Engineer: A helical methionine lies in the site on our target, nucleoid-associated protein E6I53_00730.

The target reads: MLRQVQQMQGRMEKLQKDLEHENVEASAGGGAVTAVVSGTQKIVSVRIEADAASDVEMLQDLVVAAVNEAIEKSKQMASDKMQALTSGLGLPPGLL

The starting minibinder reads: SNAPVNLTPEVREGLIDLLIAEIEGLPQSFSEEQLEALREILEKLERGEEITEDELQKIREAIRAVFHN

Here is the predicted structure of the unmutated complex.
């Protein structure tokens, strides 16, 4: 029992650490804006092509789109990793 | 919903292991109220009592918070 709890704590810590260092990316405007987000939904970087800067209102919309899509990919990656962990505990799909 | 959740013994044990790991795991950003609620749920599971759908939802929220900091 105690050993199983300590092993689970280690798996949770490794998962958290892996998510902090794993990134996803999304683009908007045909590559005009690219956002990179970590597995813990931290924005890591945003790249803007120079020709996209001529229309500030469009640029703002593209940044929002790229960041939101990257955040959704990050949530999916975290969800997939959590599903793998809970599956190993014998928990049915969708319980958590 | 205060409706009970039907848990097999295997699922019950899996939830117990998961809750212990979350309550005692580091680092955490749970409030004292969240920790108290999770401990009460853990004690119910350990006693063999049924938990409610609302209590299961609290477990879901705690687990998802680990990945959304």
């Amino acid at each position: 029992m105690l050993r199983q709890v300590q092993q689970m704590q280690g798996r949770m810590e490794k998962l958290q650490k892996d998510l902090e260092h794993e990134n996803v990316e999304a683009s908007a405007g045909g590559g005009a804006v690219t956002a990179v987000v970590s597995g813990t939904q931290k924005i890591v970087s945003v790249r803007i092509e120079a020709d996209a800067a001529s229309d500030v209102e469009m640029l703002q919309d593209l940044v929002v789109a790229a960041v939101n899509e990257a955040i959704e990919k990050s949530k999916q990656m975290a969800s997939d990793k959590m599903q793998a962990l809970t599956s190993g505990l014998g928990l049915p799909p969708g319980l958590l | 919903s205060n409706a009970p959740v039907n848990l097999t013994p295997e699922v019950r044990e899996g939830l117990i292991d998961l809750l212990i790991a979350e309550i005692e795991g580091l680092p955490q950003s749970f409030s004292e109220e969240q920790l108290e609620a999770l401990r009460e749920i853990l004690e119910k599971l350990e006693r063999g009592e049924e938990i409610t759908e609302d209590e299961l939802q609290k477990i879901r929220e705690a687990i998802r918070a680990v990945f959304h900091n």

Analyst: That is target M82. All structures and outcomes here are computed, and none is measured.

Engineer: The start has no reliable pose, so its loop residue L26 has no assignable partners. How does binding fare with L26K?

Analyst: About the same, in the prediction. The mutant also lacks a settled pose, and the start remains the parent.

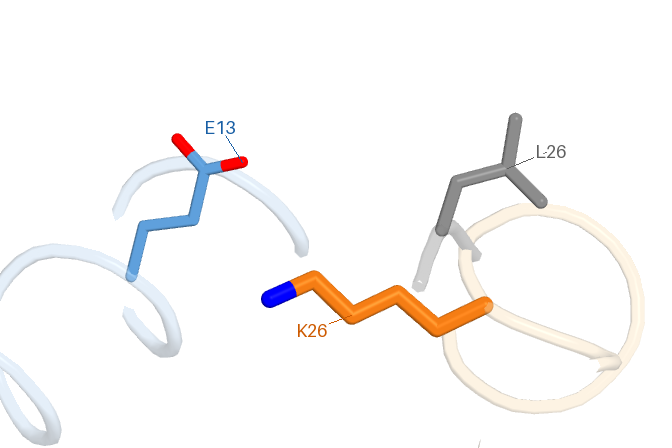
L26K near target E13, with the old side chain gray, the new one orange and target residues blue. Here and below, any dashes link polar atoms that lie close in one sampled model; the text counts only contacts that most of the models share.

Engineer: D17, in binder helix 1, likewise has no defined contacts. Is binding preserved, improved or reduced following D17I?

Analyst: Predicted binding improves greatly. A pose emerges, with I17 against target Q4, V5 and L89. Isoleucine probably suits this largely nonpolar patch, where burying a charge would be costly. This becomes the parent.

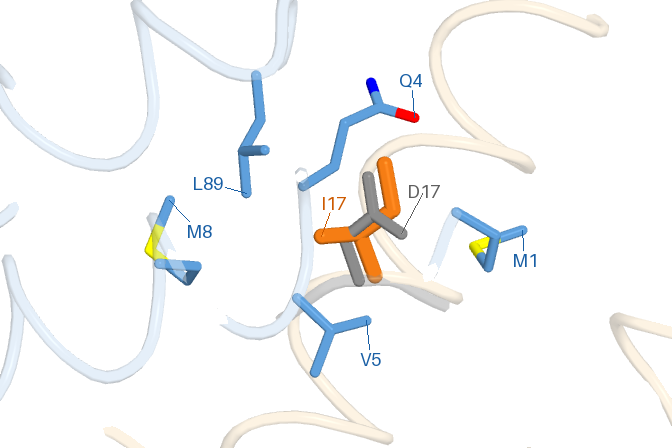
D17I with target Q4, V5 and L89.

Engineer: Binder L15 touches target L91, L95 and L96, while F67, in helix 3, meets target L15, L19 and M82. Does L15V+F67L enhance binding?

Analyst: No, modelled binding is essentially unaltered, and the parent stays. V15 keeps only target L91, L67 trades target L15 for A78, and binder V66 loses its backbone hydrogen bond to target Q16. The contacts don't explain this tolerance.

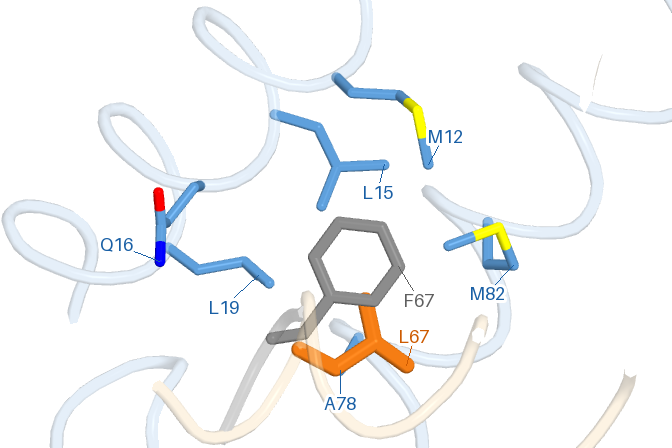
F67L with target L15, L19, A78 and M82.

Engineer: A21, in helix 1, rests against target M8 and Q9. Does binding survive A21R intact?

Analyst: No, it is predicted to weaken sharply, leaving no dependable pose. A long, charged side chain probably cannot fit where alanine's methyl sits.

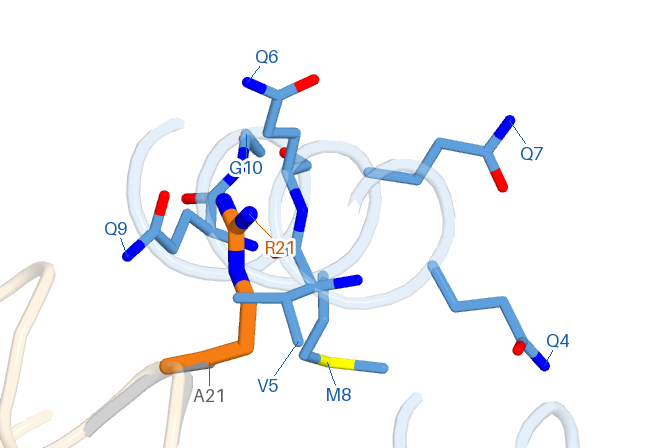
A21R with target M8 and Q9.

Engineer: The binder's terminal loop residue, N69, touches target K42. Does N69Q preserve, improve or reduce binding?

Analyst: Computed binding is preserved, and the parent stands. Q69 only grazes target Q16 and T40, and binder R64 loses its hydrogen bond to target L96's backbone, suggesting that neither old contact is essential here.

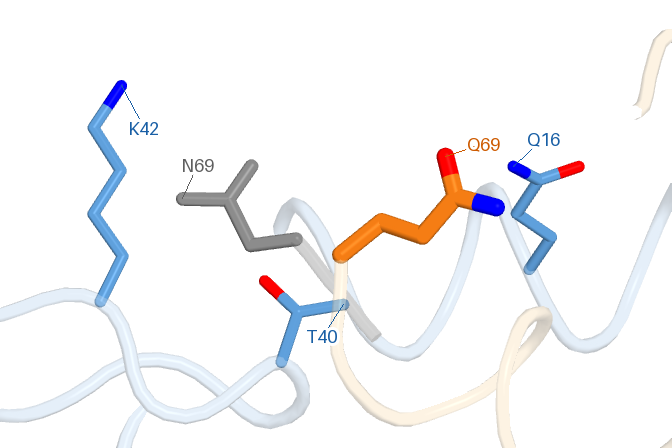
N69Q with target Q16, T40 and K42.

Engineer: I63, in helix 3, contacts target M82 and L96. Is binding enhanced by I63Y?

Analyst: Yes, greatly, by prediction. Y63 keeps both, adds target T86 and hydrogen-bonds to M82's backbone. Binder R64 and N69 also reach M82, though binder L15 loses target L96 and binder L18 loses target L89. The ring likely fills more space while its hydroxyl anchors it. This mutant becomes the parent.

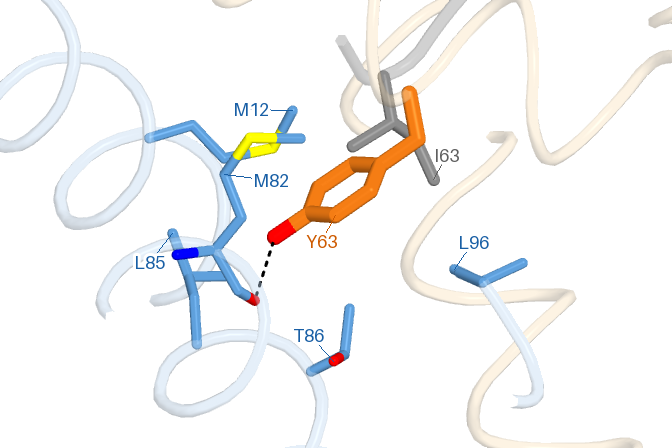
I63Y with target M82, T86 and L96.

Engineer: In helix 1, I17 now touches target M1, Q4, V5 and L89, and G25 brushes target Q9. Does binding withstand I17H+G25L?

Analyst: No, expected binding falls steeply, with no trustworthy pose. Histidine may be too polar or leucine too bulky, but the swaps' effects cannot be separated.

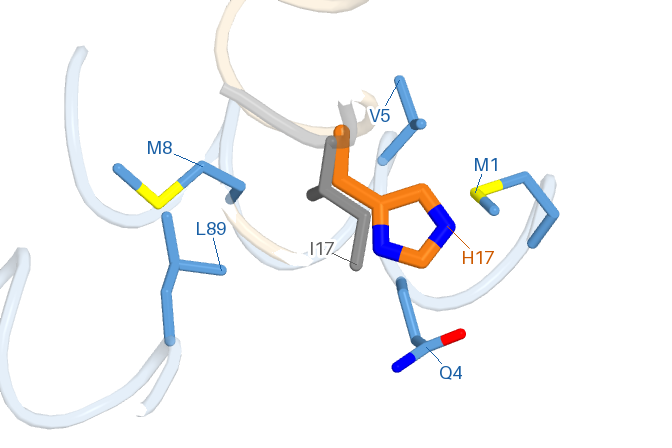
I17H with target M1, Q4, V5 and L89.

Engineer: Y63 bridges target M82, T86 and L96. Is binding preserved, improved or reduced following Y63N?

Analyst: Much reduced, in the model. N63 keeps only M82, without the hydrogen bond. Binder R64 loses target M82 and L96, and I17 loses target M1. Asparagine seems too short to span this patch.

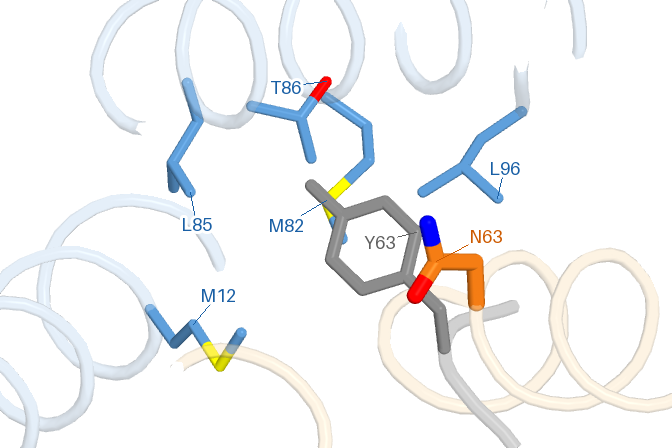
Y63N with target M82, T86 and L96.

Engineer: E22, in helix 1, meets target M12, and L56, in helix 3, meets target L95. Does E22M+L56I enhance binding?

Analyst: Yes, predicted binding is enhanced, and both swaps join the parent. Each keeps its partner, while binder L15, L18 and I59 gain target L95, L89 and L96, respectively. Removing a charge beside M12 may help, as may reshaping position 56, but neither is isolated.

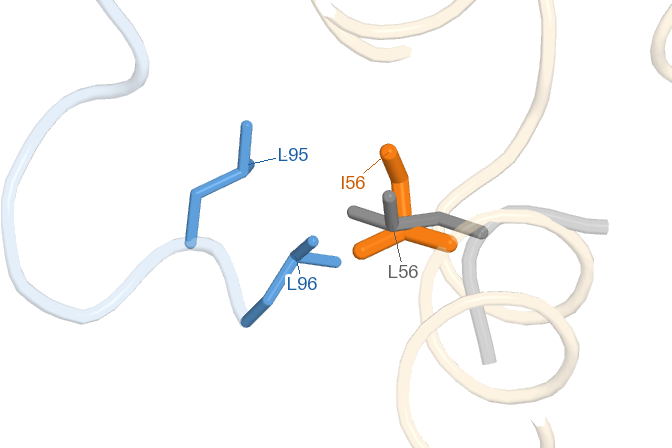
L56I with target L95 and L96.

Engineer: G14, in helix 1, scarcely reaches target L89 and L91. Does binding survive G14F intact?

Analyst: No, modelled binding weakens greatly. F14 touches target M8, M82, T86, L89, L91 and L96, but the pose shifts: I17 leaves target Q4 and V5 for M8 and Q9, and binder L15 loses L91. The ring probably wedges the binder out of its better fit.

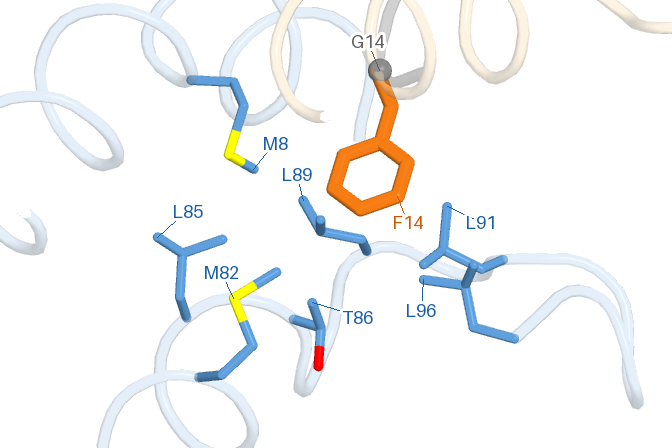
G14F with target M8, M82, L89 and L91.

Engineer: V11, in helix 1, lies against target P92. Does V11T preserve, improve or reduce binding?

Analyst: Binding is predicted to hold, and the parent is unchanged. T11 keeps P92, plausibly because threonine shares valine's branched shape, and binder L26 picks up target E13.

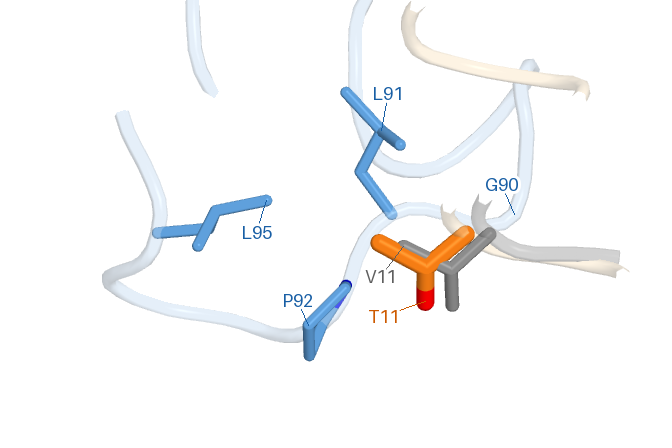
V11T with target L91 and P92.

Engineer: L18, in helix 1, touches target L89. R60, in helix 3, touches target L96 and hydrogen-bonds to target L95's backbone. Does L18P+R60F enhance binding?

Analyst: No, computed binding is severely diminished, with no clear pose. Proline may break the helix, and phenylalanine cannot make that hydrogen bond. Either or both could be responsible.

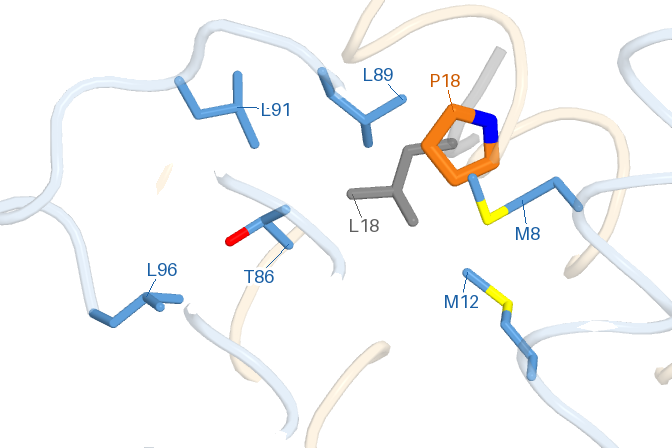
L18P with target M8, M12 and L89.

Engineer: N69 now rests on target A78 and M82. Does binding survive N69K?

Analyst: No, predicted binding drops sharply. K69 finds no lasting partner and the binder shifts, with I17, L18 and I20 losing target Q4, L89 and V5, respectively. Since an earlier parent tolerates glutamine, the charge may be at fault.

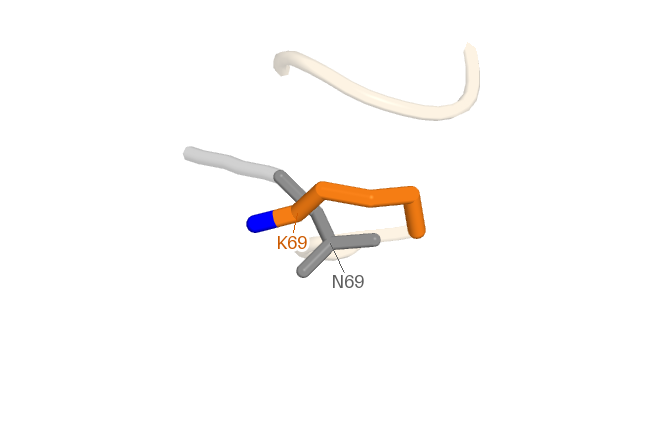
N69K, with no target residue close enough to draw.

Engineer: I17 sits against target Q4, V5 and L89. Is binding preserved, improved or reduced following I17M?

Analyst: Greatly reduced, by prediction. M17 keeps all three partners, and binder N69 loses target A78, so the contacts explain little. Isoleucine's stiffer, branched shape may matter as well as its hydrophobicity.

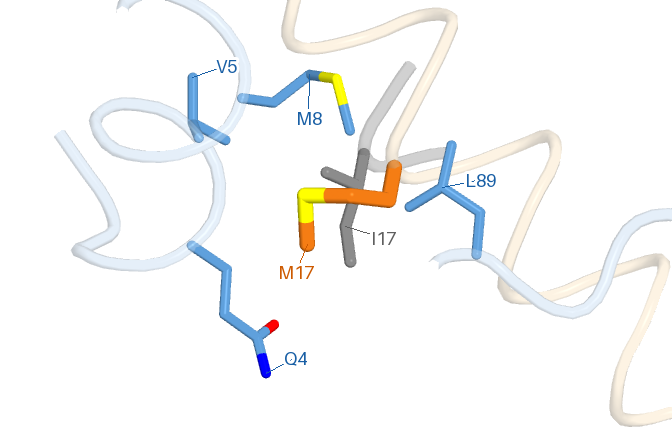
I17M with target Q4, V5 and L89.

Engineer: Y63 touches target M82, T86 and L96, hydrogen-bonding to M82's backbone. Is binding enhanced by Y63R?

Analyst: No, expected binding is essentially unaltered, so the parent keeps tyrosine. R63 retains those partners, adds target Q83 and hydrogen-bonds to T86 and L96's backbone. Among other rearrangements, binder M22 moves from target M12 to M82. A long side chain with a polar tip seems the shared advantage.

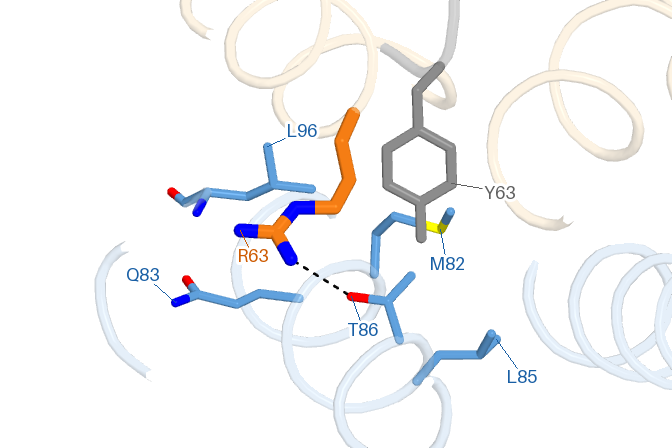
Y63R with target M82, Q83, T86 and L96.

Engineer: I20, in helix 1, touches target V5. Does binding survive I20L intact?

Analyst: Yes, intact in the model, though the parent stays. L20 keeps V5 and adds target M1, while binder L18 and Y63 gain target M12. Either aliphatic shape apparently serves.

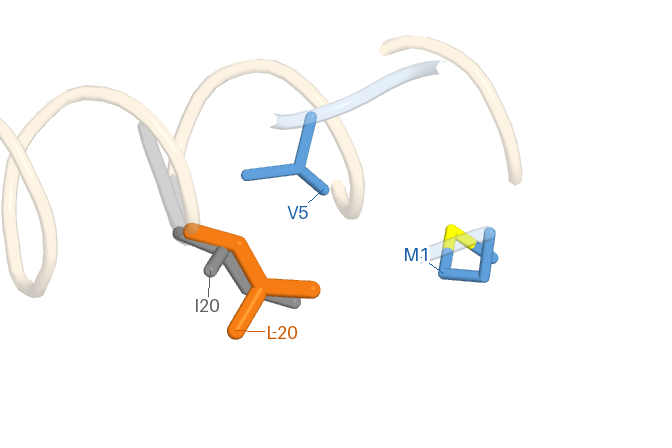
I20L with target M1 and V5.

Engineer: G14 skims target L89 and L91, and N69 meets target A78 and M82. Does G14L+N69H preserve, improve or reduce binding?

Analyst: Predicted binding is heavily reduced, and no convincing pose remains. Crowding at position 14 would agree with G14F, but histidine could also contribute.

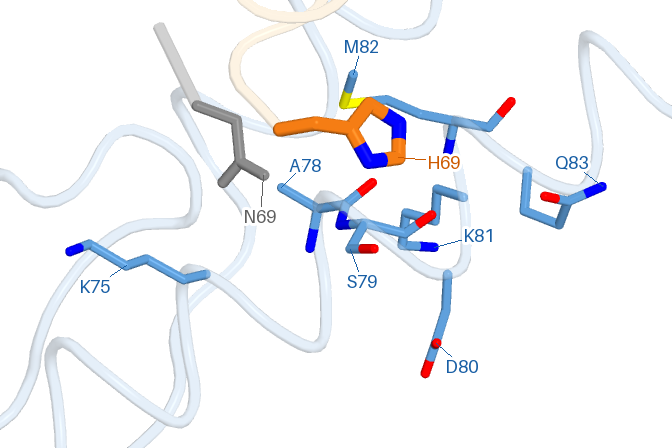
N69H with target A78 and M82.

Engineer: F67 now covers target M12, L15, Q16, L19 and M82. Does F67L alone enhance binding?

Analyst: No, modelled binding is greatly diminished. L67 gains target A78 but loses M12 and Q16, and binder N69 loses target A78 and M82. Given the neutral L15V+F67L mutant, the ring's value probably depends on the surrounding sequence.

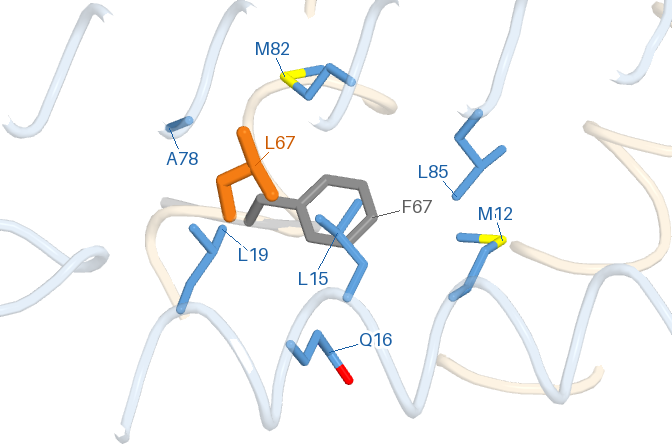
F67L with target M12, L15, Q16, L19 and M82.

Engineer: Which design ranks best overall?

Analyst: D17I+E22M+L56I+I63Y, which has a confidently modelled interface and is predicted to bind far better than the start.

Its sequence is: SNAPVNLTPEVREGLIILLIAMIEGLPQSFSEEQLEALREILEKLERGEEITEDEIQKIREAYRAVFHN

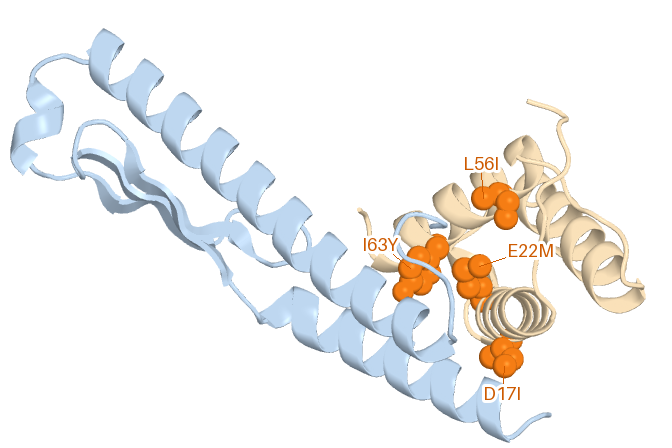
The final complex, target pale blue and binder pale orange, with D17I, E22M, L56I and I63Y as orange spheres.

Engineer: What does this target want from a binder?

Analyst: The predictions favor a mostly nonpolar face across two helices. In helix 1, that means isoleucine at 17 against target V5 and L89, small residues at 14 and 21, and leucines at 15 and 18 toward the target's leucine-rich tail. In helix 3, they favor a long hydrogen-bonding residue at 63, tyrosine or arginine, against target M82, T86 and L96, and in this design phenylalanine at 67. Binder M22 and I56 are supported only as a pair, while 11 and 20 accept conservative swaps.

They disfavor bulk at 14 or 21, aspartate or methionine at 17, a short polar residue at 63, and lysine at 69.